# Side-chain replacements in a minibinder against a ferredoxin-type domain protein

## The starting design and its pose

The target was a 4Fe-4S ferredoxin-type domain-containing protein, and the starting design was a 65-residue minibinder.

Target sequence: MKMAKYKLQADVKKCIGCHSCEIACKQEFHLPVGPMPIRVVKIGPRMINGGLRTDYVPVFCKHCEDAPCIRACPEHALYKRPDGIVMVNKEKCIGCQLCIDACPINAPQFNPELGKIELCNLCAHRIEKGEKPLCVLVCPARCLYFGETTEVNKKMQEIKVKDVFNFK

Starting binder sequence: QSRRRRRLEYSRERLENISEDDIDDDFLIIIIYRVKEDDNDVEIVEYLLELARKNNIDVERYFHQ

The predicted pose of the binder on its target:
Amino acid sequence: MKMAKYKLQADVKKCIGCHSCEIACKQEFHLPVGPMPIRVVKIGPRMINGGLRTDYVPVFCKHCEDAPCIRACPEHALYKRPDGIVMVNKEKCIGCQLCIDACPINAPQFNPELGKIELCNLCAHRIEKGEKPLCVLVCPARCLYFGETTEVNKKMQEIKVKDVFNFK
Amino acid sequence: QSRRRRRLEYSRERLENISEDDIDDDFLIIIIYRVKEDDNDVEIVEYLLELARKNNIDVERYFHQ
Repeated sequence: MKMAKYKLQADVKKCIGCHSCEIACKQEFHLPVGPMPIRVVKIGPRMINGGLRTDYVPVFCKHCEDAPCIRACPEHALYKRPDGIVMVNKEKCIGCQLCIDACPINAPQFNPELGKIELCNLCAHRIEKGEKPLCVLVCPARCLYFGETTEVNKKMQEIKVKDVFNFK
Repeated sequence: QSRRRRRLEYSRERLENISEDDIDDDFLIIIIYRVKEDDNDVEIVEYLLELARKNNIDVERYFHQ
């Protein structure tokens, strides 16, 4: 089984940059100022085709099939559940931050109060009860899609087809 | 100083080892953004733009001049 069971993916075109997802995540996991397992990155403002454009990208762990963060961890604190969710064993984590550098999107975050790494876990405690991640629930633009990997992939493909047809 | 070292260690070879099964629109957009912000390595950016085209990911709206 190569594919992770669950997937979270953003339709970047819809993100409005409100940061609600960041706040919900920090509150749910009682995080201090600093670490944001989901964070919104602003791209711009910049000039494109004679107009100013600003775009927003929610950034979070993609729970990669071959996770560079797991390979980089000298203490083996990062591990993958059978369902593909990447987790942090904070008892083993020494706070070296090598996983942050190994991740192509810097998804792992350093918690300076604990001296440990924080990482999105798809709200494992919620999804195990049949609930959705909080970032999905709070997003007013509904730009975050969560579900079984094949269902999310199908949905994102449908969005792409619709965009091409509508020249968007 | 250490930021520069991290950027240098973030080489093309490392980015080329990203599994095609892990490539999504949001993932690739932010990787390109990071490379442009960190050192704006033209060769790496061009590689990532080609990877986007290969996977039918429209990134040009975010980075077109």

All structures and binding outcomes described here came from computation, not experiment.

The binder's second helix lay across a largely nonpolar surface. Its Phe27, Ile30 and Ile31 met target Ile105, with Pro104, Val57 and Val59 alongside, while its Tyr33 rested on target Val41 and Ile43. Binder Asp24, Asp25 and Asp26 paired with target lysines, and binder Arg61 and Tyr62, near the C-terminus, reached target Asp55.

Each candidate was built on the best design so far, termed the reference, and compared with it. Replacements always refer to the binder.

## The two helices

The first candidate carried Tyr33Pro, and its predicted affinity declined from that of the reference, the starting design. Tyrosine had covered target Val41 and Ile43 and hydrogen-bonded to the backbone of Lys42, whereas proline made no lasting contact. Proline also lacks the amide hydrogen that a helix needs, so both lost contacts and helix strain may have contributed. The replacement was discarded.

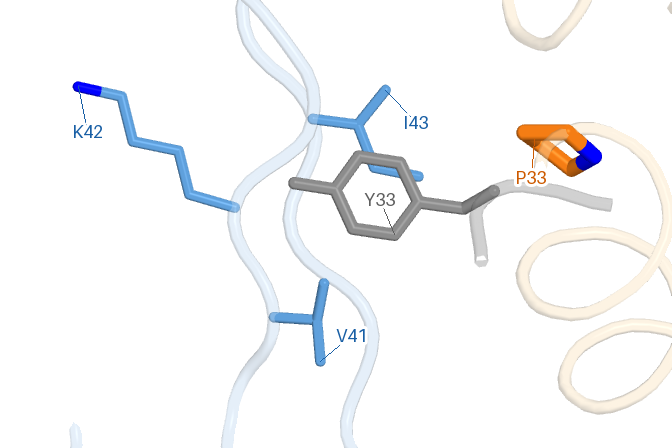
Tyr33Pro beside target Val41, Lys42 and Ile43, with the old side chain in gray, the new one in orange and target residues in blue. Dashes in these pictures mark polar contacts in a single prediction; some don't hold up in repeat predictions, and the text doesn't count them.

With Arg14Phe engineered into the first helix, the target was predicted to find the binder a far tighter partner. Arginine had only grazed target Ala102, but phenylalanine lay against Cys64, Pro68 and Pro104. This nonpolar patch presumably suited an aromatic ring better than a flexible, charged chain. Binder Glu13 also gained a salt bridge to target Arg71. The candidate became the reference.

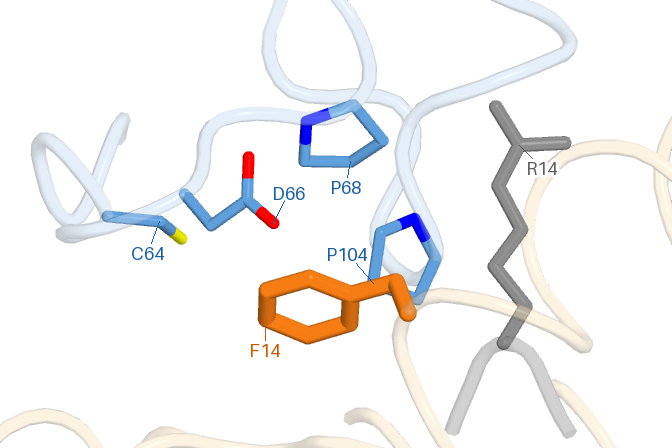
Arg14Phe near target Cys64, Asp66, Pro68 and Pro104, with the old binder overlaid on the new pose.

Modelled binding after Tyr10His/Ile31Met was improved. Histidine kept tyrosine's contact with target Ala102. Methionine settled against target Pro104, which isoleucine had only brushed, perhaps because an unbranched chain adapts more readily. Binder Asp38 also gained a hydrogen bond to target Asn106. Neither replacement was tested alone, so the credit could not be divided, and both were carried forward.

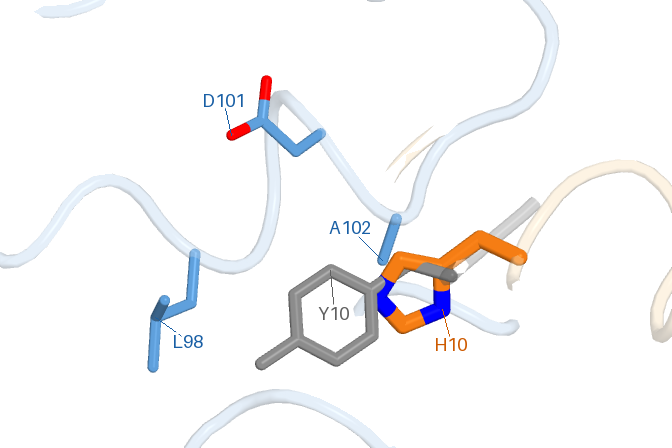
Tyr10His with target Leu98, Asp101 and Ala102.

## The lysine-facing edge and the C-terminal loop

Relative to the reference, Asp25Glu was predicted to bind about the same. The longer acid gave up the salt bridge to target Lys160 and only skimmed Gln9. That ion pair may have been worth little, as is common where water competes for charges. Aspartate was retained.

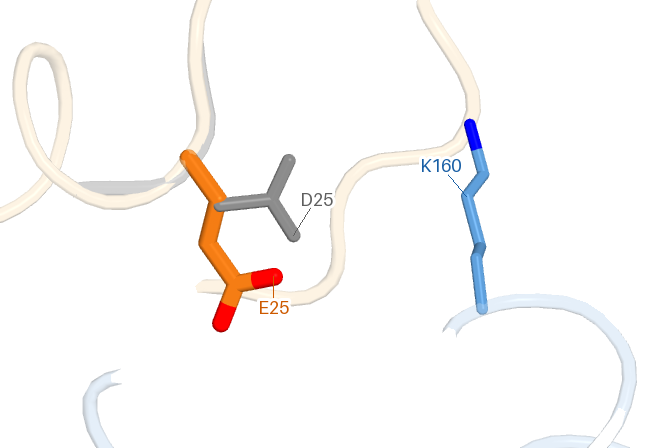
Asp25Glu and target Lys160.

Arg61Ala/Tyr62Leu brought a decline in predicted affinity. Both positions kept their backbone hydrogen bonds to target Arg46, and alanine removed a positive charge from beside target Arg53. Leucine still touched target Asp55 but no longer reached Val12. The lost aromatic packing was a plausible cause, although the replacements were not separated. Neither was kept.

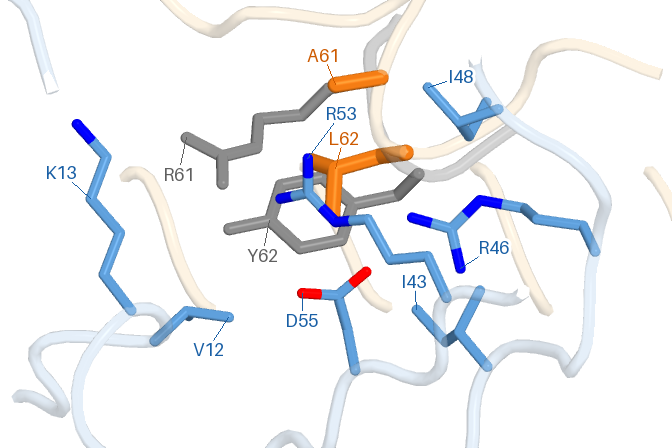
Arg61Ala/Tyr62Leu among target Val12, Ile43, Arg46, Arg53 and Asp55.

Introducing Asn56Gly left the binder an essentially unchanged partner in the model. This loop asparagine had made only glancing contact with target Lys160, and glycine made no persistent contact, so there was apparently little to lose. The reference stood.

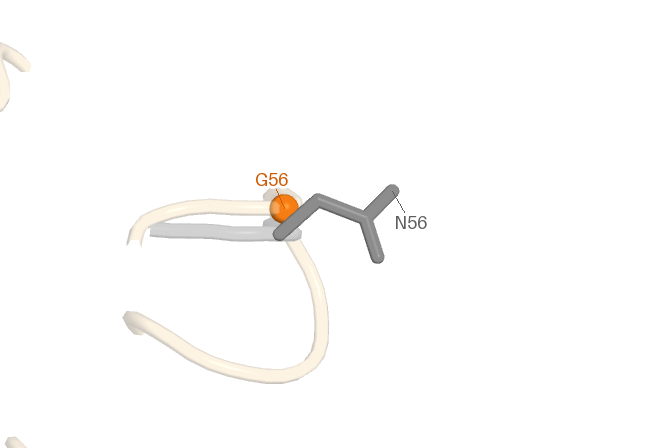
Asn56Gly, with no target residue close enough to be drawn.

## The central helix and its flanks

Predicted binding after Asp21Glu/Phe27Tyr was greatly reduced. Glutamate no longer sat near the like charge of target Glu65, which would not be expected to hurt. Tyrosine touched target Lys62 and Ile105 but lost phenylalanine's contact with Pro104. A hydroxyl may have been poorly accommodated on this nonpolar surface, though the paired change left that unproven. Both were dropped.

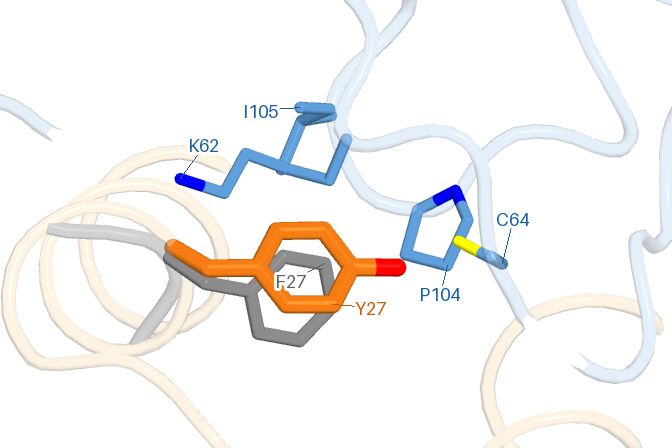
Phe27Tyr with target Lys62, Cys64, Pro104 and Ile105.

Compared with the reference, Phe14Trp/Asp26Ile was expected to bind far worse. Tryptophan held target Pro104 but lost Pro68. Isoleucine found new nonpolar neighbours in target Val12, Val57, Val59 and Phe60, yet gave up aspartate's hydrogen bond to the Ala10 backbone and its salt bridge to Lys62. Binder Asp24 also lost its pairing with target Lys7. The new packing apparently did not offset a disrupted polar network, a poorly fitting ring, or both. The candidate was set aside.

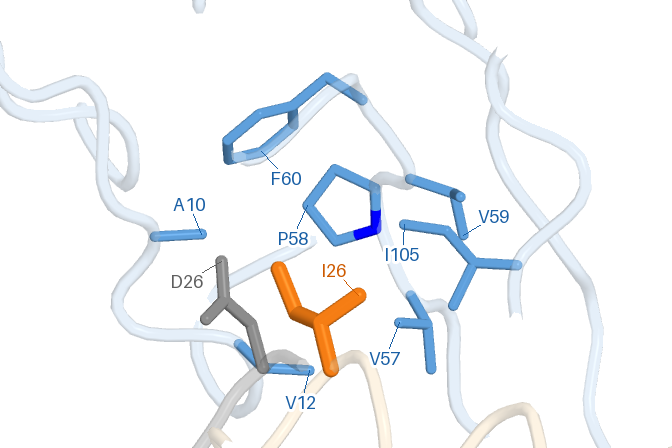
Asp26Ile near target Ala10, Val12, Val57, Val59 and Phe60.

For Asp38Leu, computed affinity showed no real departure from the reference. Leucine forfeited the hydrogen bond to target Asn106 and found no stable contact in its place, suggesting that this bond contributed little. The replacement was not adopted.

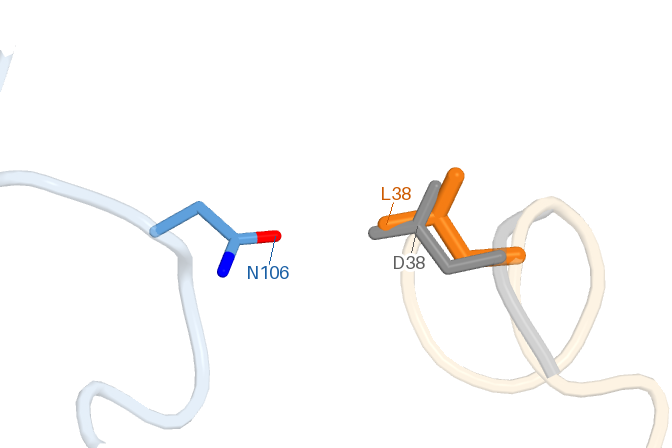
Asp38Leu and target Asn106.

With Asp24Glu, the binder was predicted to be a looser partner. Glutamate preserved the salt bridges to target Lys7 and Lys62 and the packing on Gln9, so its own contacts did not explain the decline. The extra methylene may have added flexibility or shifted the loop. Aspartate stayed.

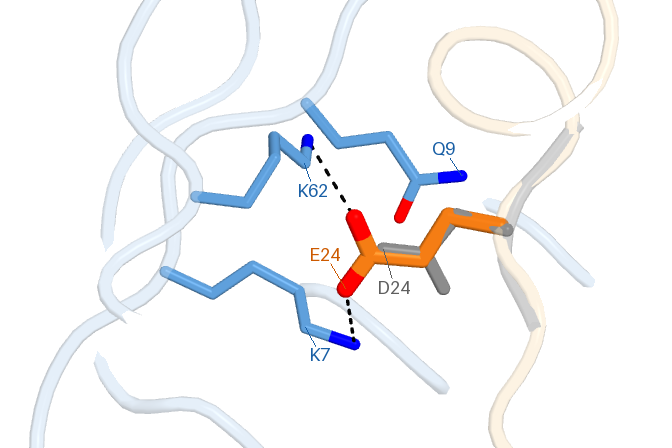
Asp24Glu with target Lys7, Gln9 and Lys62.

## The surface around target Pro104 and Glu65

Binding after Ser11Met was improved in the prediction. Serine had made no sustained contact, whereas methionine reached from the first helix to target Pro104, probably extending the nonpolar cover supplied by binder Phe14. Binder Ser19 and Asp22 also gained contacts around target Cys64 and Glu65, but these had appeared in candidates that did not improve. This design became the reference.

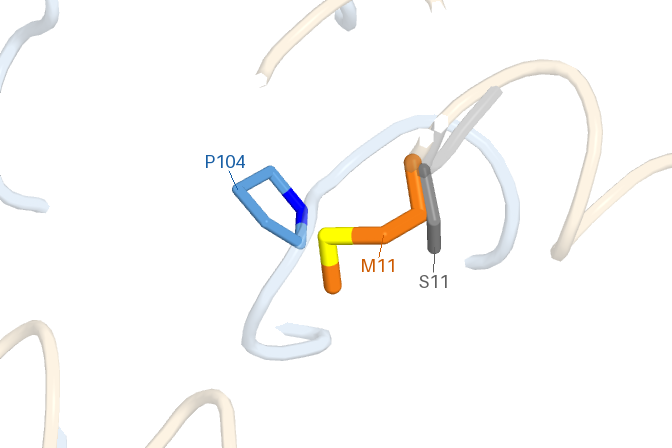
Ser11Met and target Pro104.

Against this reference, Asp21Asn was modelled as binding about equally well. The neutral amide exchanged a like-charge encounter with target Glu65 for a hydrogen bond and also touched target Met3. These favorable-looking contacts brought no evident gain, possibly because the loop was exposed to solvent. The change was not carried forward.

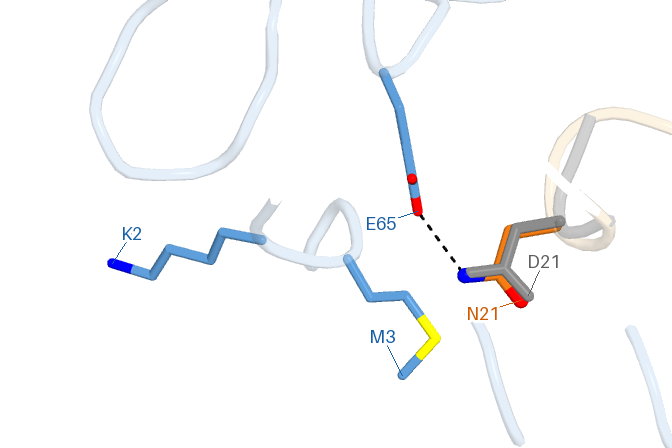
Asp21Asn near target Lys2, Met3 and Glu65.

Predicted affinity fell with Phe14Tyr/Phe27Leu. Tyrosine kept target Pro68 and Pro104 but lost Cys64. Leucine retained only target Ile105, where phenylalanine had also spanned Lys62, Cys64 and Pro104. Thinner coverage of this patch was the likely cause, though the share of each replacement was unresolved. Both phenylalanines remained.

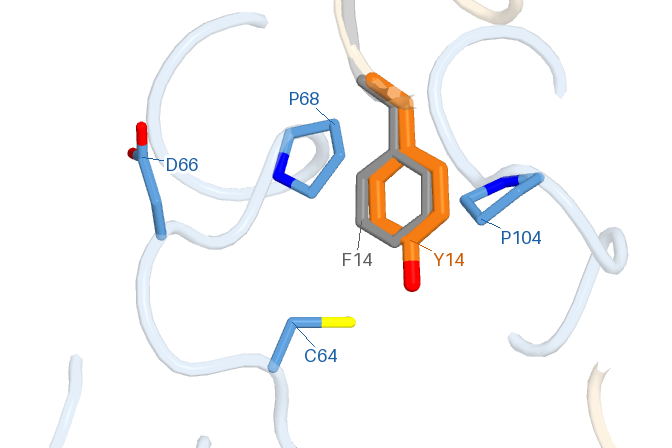
Phe14Tyr with target Cys64, Asp66, Pro68 and Pro104.

## Charged loop positions

Reversing a charge with Arg61Glu was predicted to leave the target with an equivalent partner. Arginine had paired with target Asp55 while lying close to Arg53. Glutamate paired with Arg53 instead and kept the backbone bond to Arg46. One salt bridge seemed to substitute for the other, and arginine was retained.

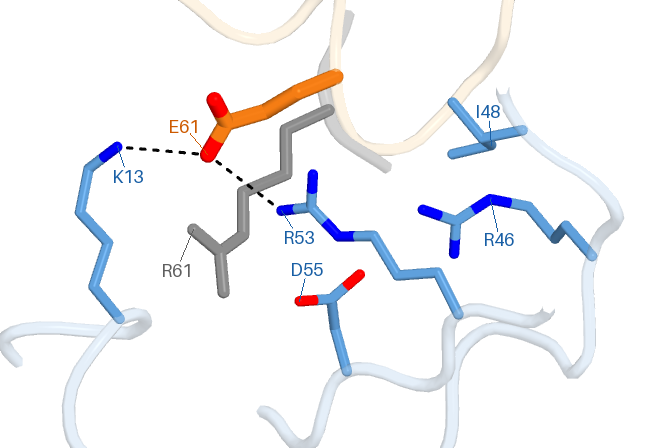
Arg61Glu among target Arg46, Ile48, Arg53 and Asp55.

Computed binding after Asp22Glu was essentially unchanged. Both acids hydrogen-bonded to the backbone of target Glu65 and lay near its negative charge. Packing merely moved from target Cys64 to Glu65, apparently an even trade. The reference was unaltered.

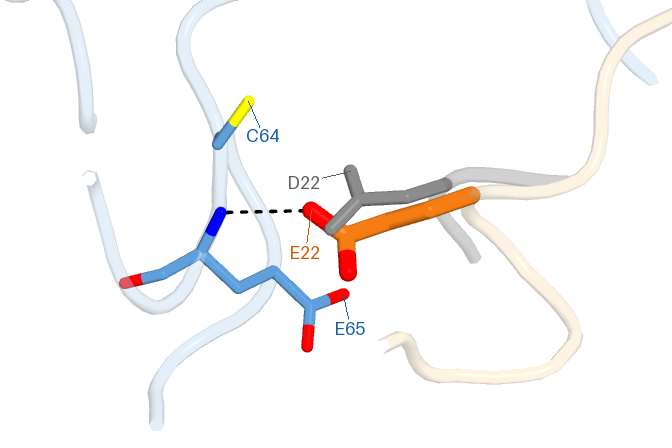
Asp22Glu with target Cys64 and Glu65.

Relative to the reference, Glu60Tyr was expected to bind much the same. Neither side chain engaged the target consistently, so the added ring presumably had nothing to cover. It was not kept.

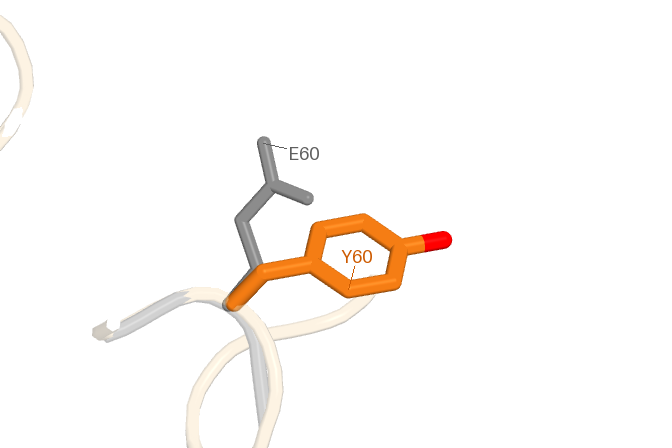
Glu60Tyr, with no target residue near enough to be shown.

## The final design

The best design overall carried Tyr10His/Ser11Met/Arg14Phe/Ile31Met. Its interface was modelled with confidence, and it was predicted to bind far better than the starting design.

Final binder sequence: QSRRRRRLEHMREFLENISEDDIDDDFLIIMIYRVKEDDNDVEIVEYLLELARKNNIDVERYFHQ

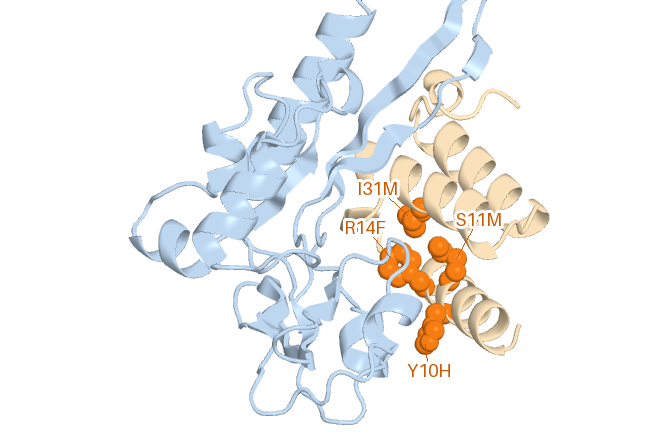
The final complex, with the target in pale blue, the binder in pale orange and side chains that differ from the start as orange spheres.

## What the target favored

The predictions favored nonpolar coverage of target Cys64, Pro68, Pro104 and Ile105 by both binder helices. Phenylalanine at position 14 and methionine at 11 were the individually supported gains, while His10 and Met31 were supported only as a pair. Phe27 shared this patch, and Ile30 bridged target Ile105 and the neighbouring valines, although position 30 was never varied.

Around that core, the models favored keeping binder Tyr33 over target Val41 and Ile43, and the short acid Asp24 against target Lys7 and Lys62. Binder Asp26 and Tyr62 also appeared worth preserving, though each was changed only alongside another residue.

The changes to avoid, by these predictions, were proline at 33, glutamate at 24, and the tested pairs that replaced Phe14, Phe27, Asp26 or Tyr62. Single replacements at binder positions 21, 22, 25, 38, 56, 60 and 61 made little predicted difference, even when they added a hydrogen bond or exchanged a salt bridge.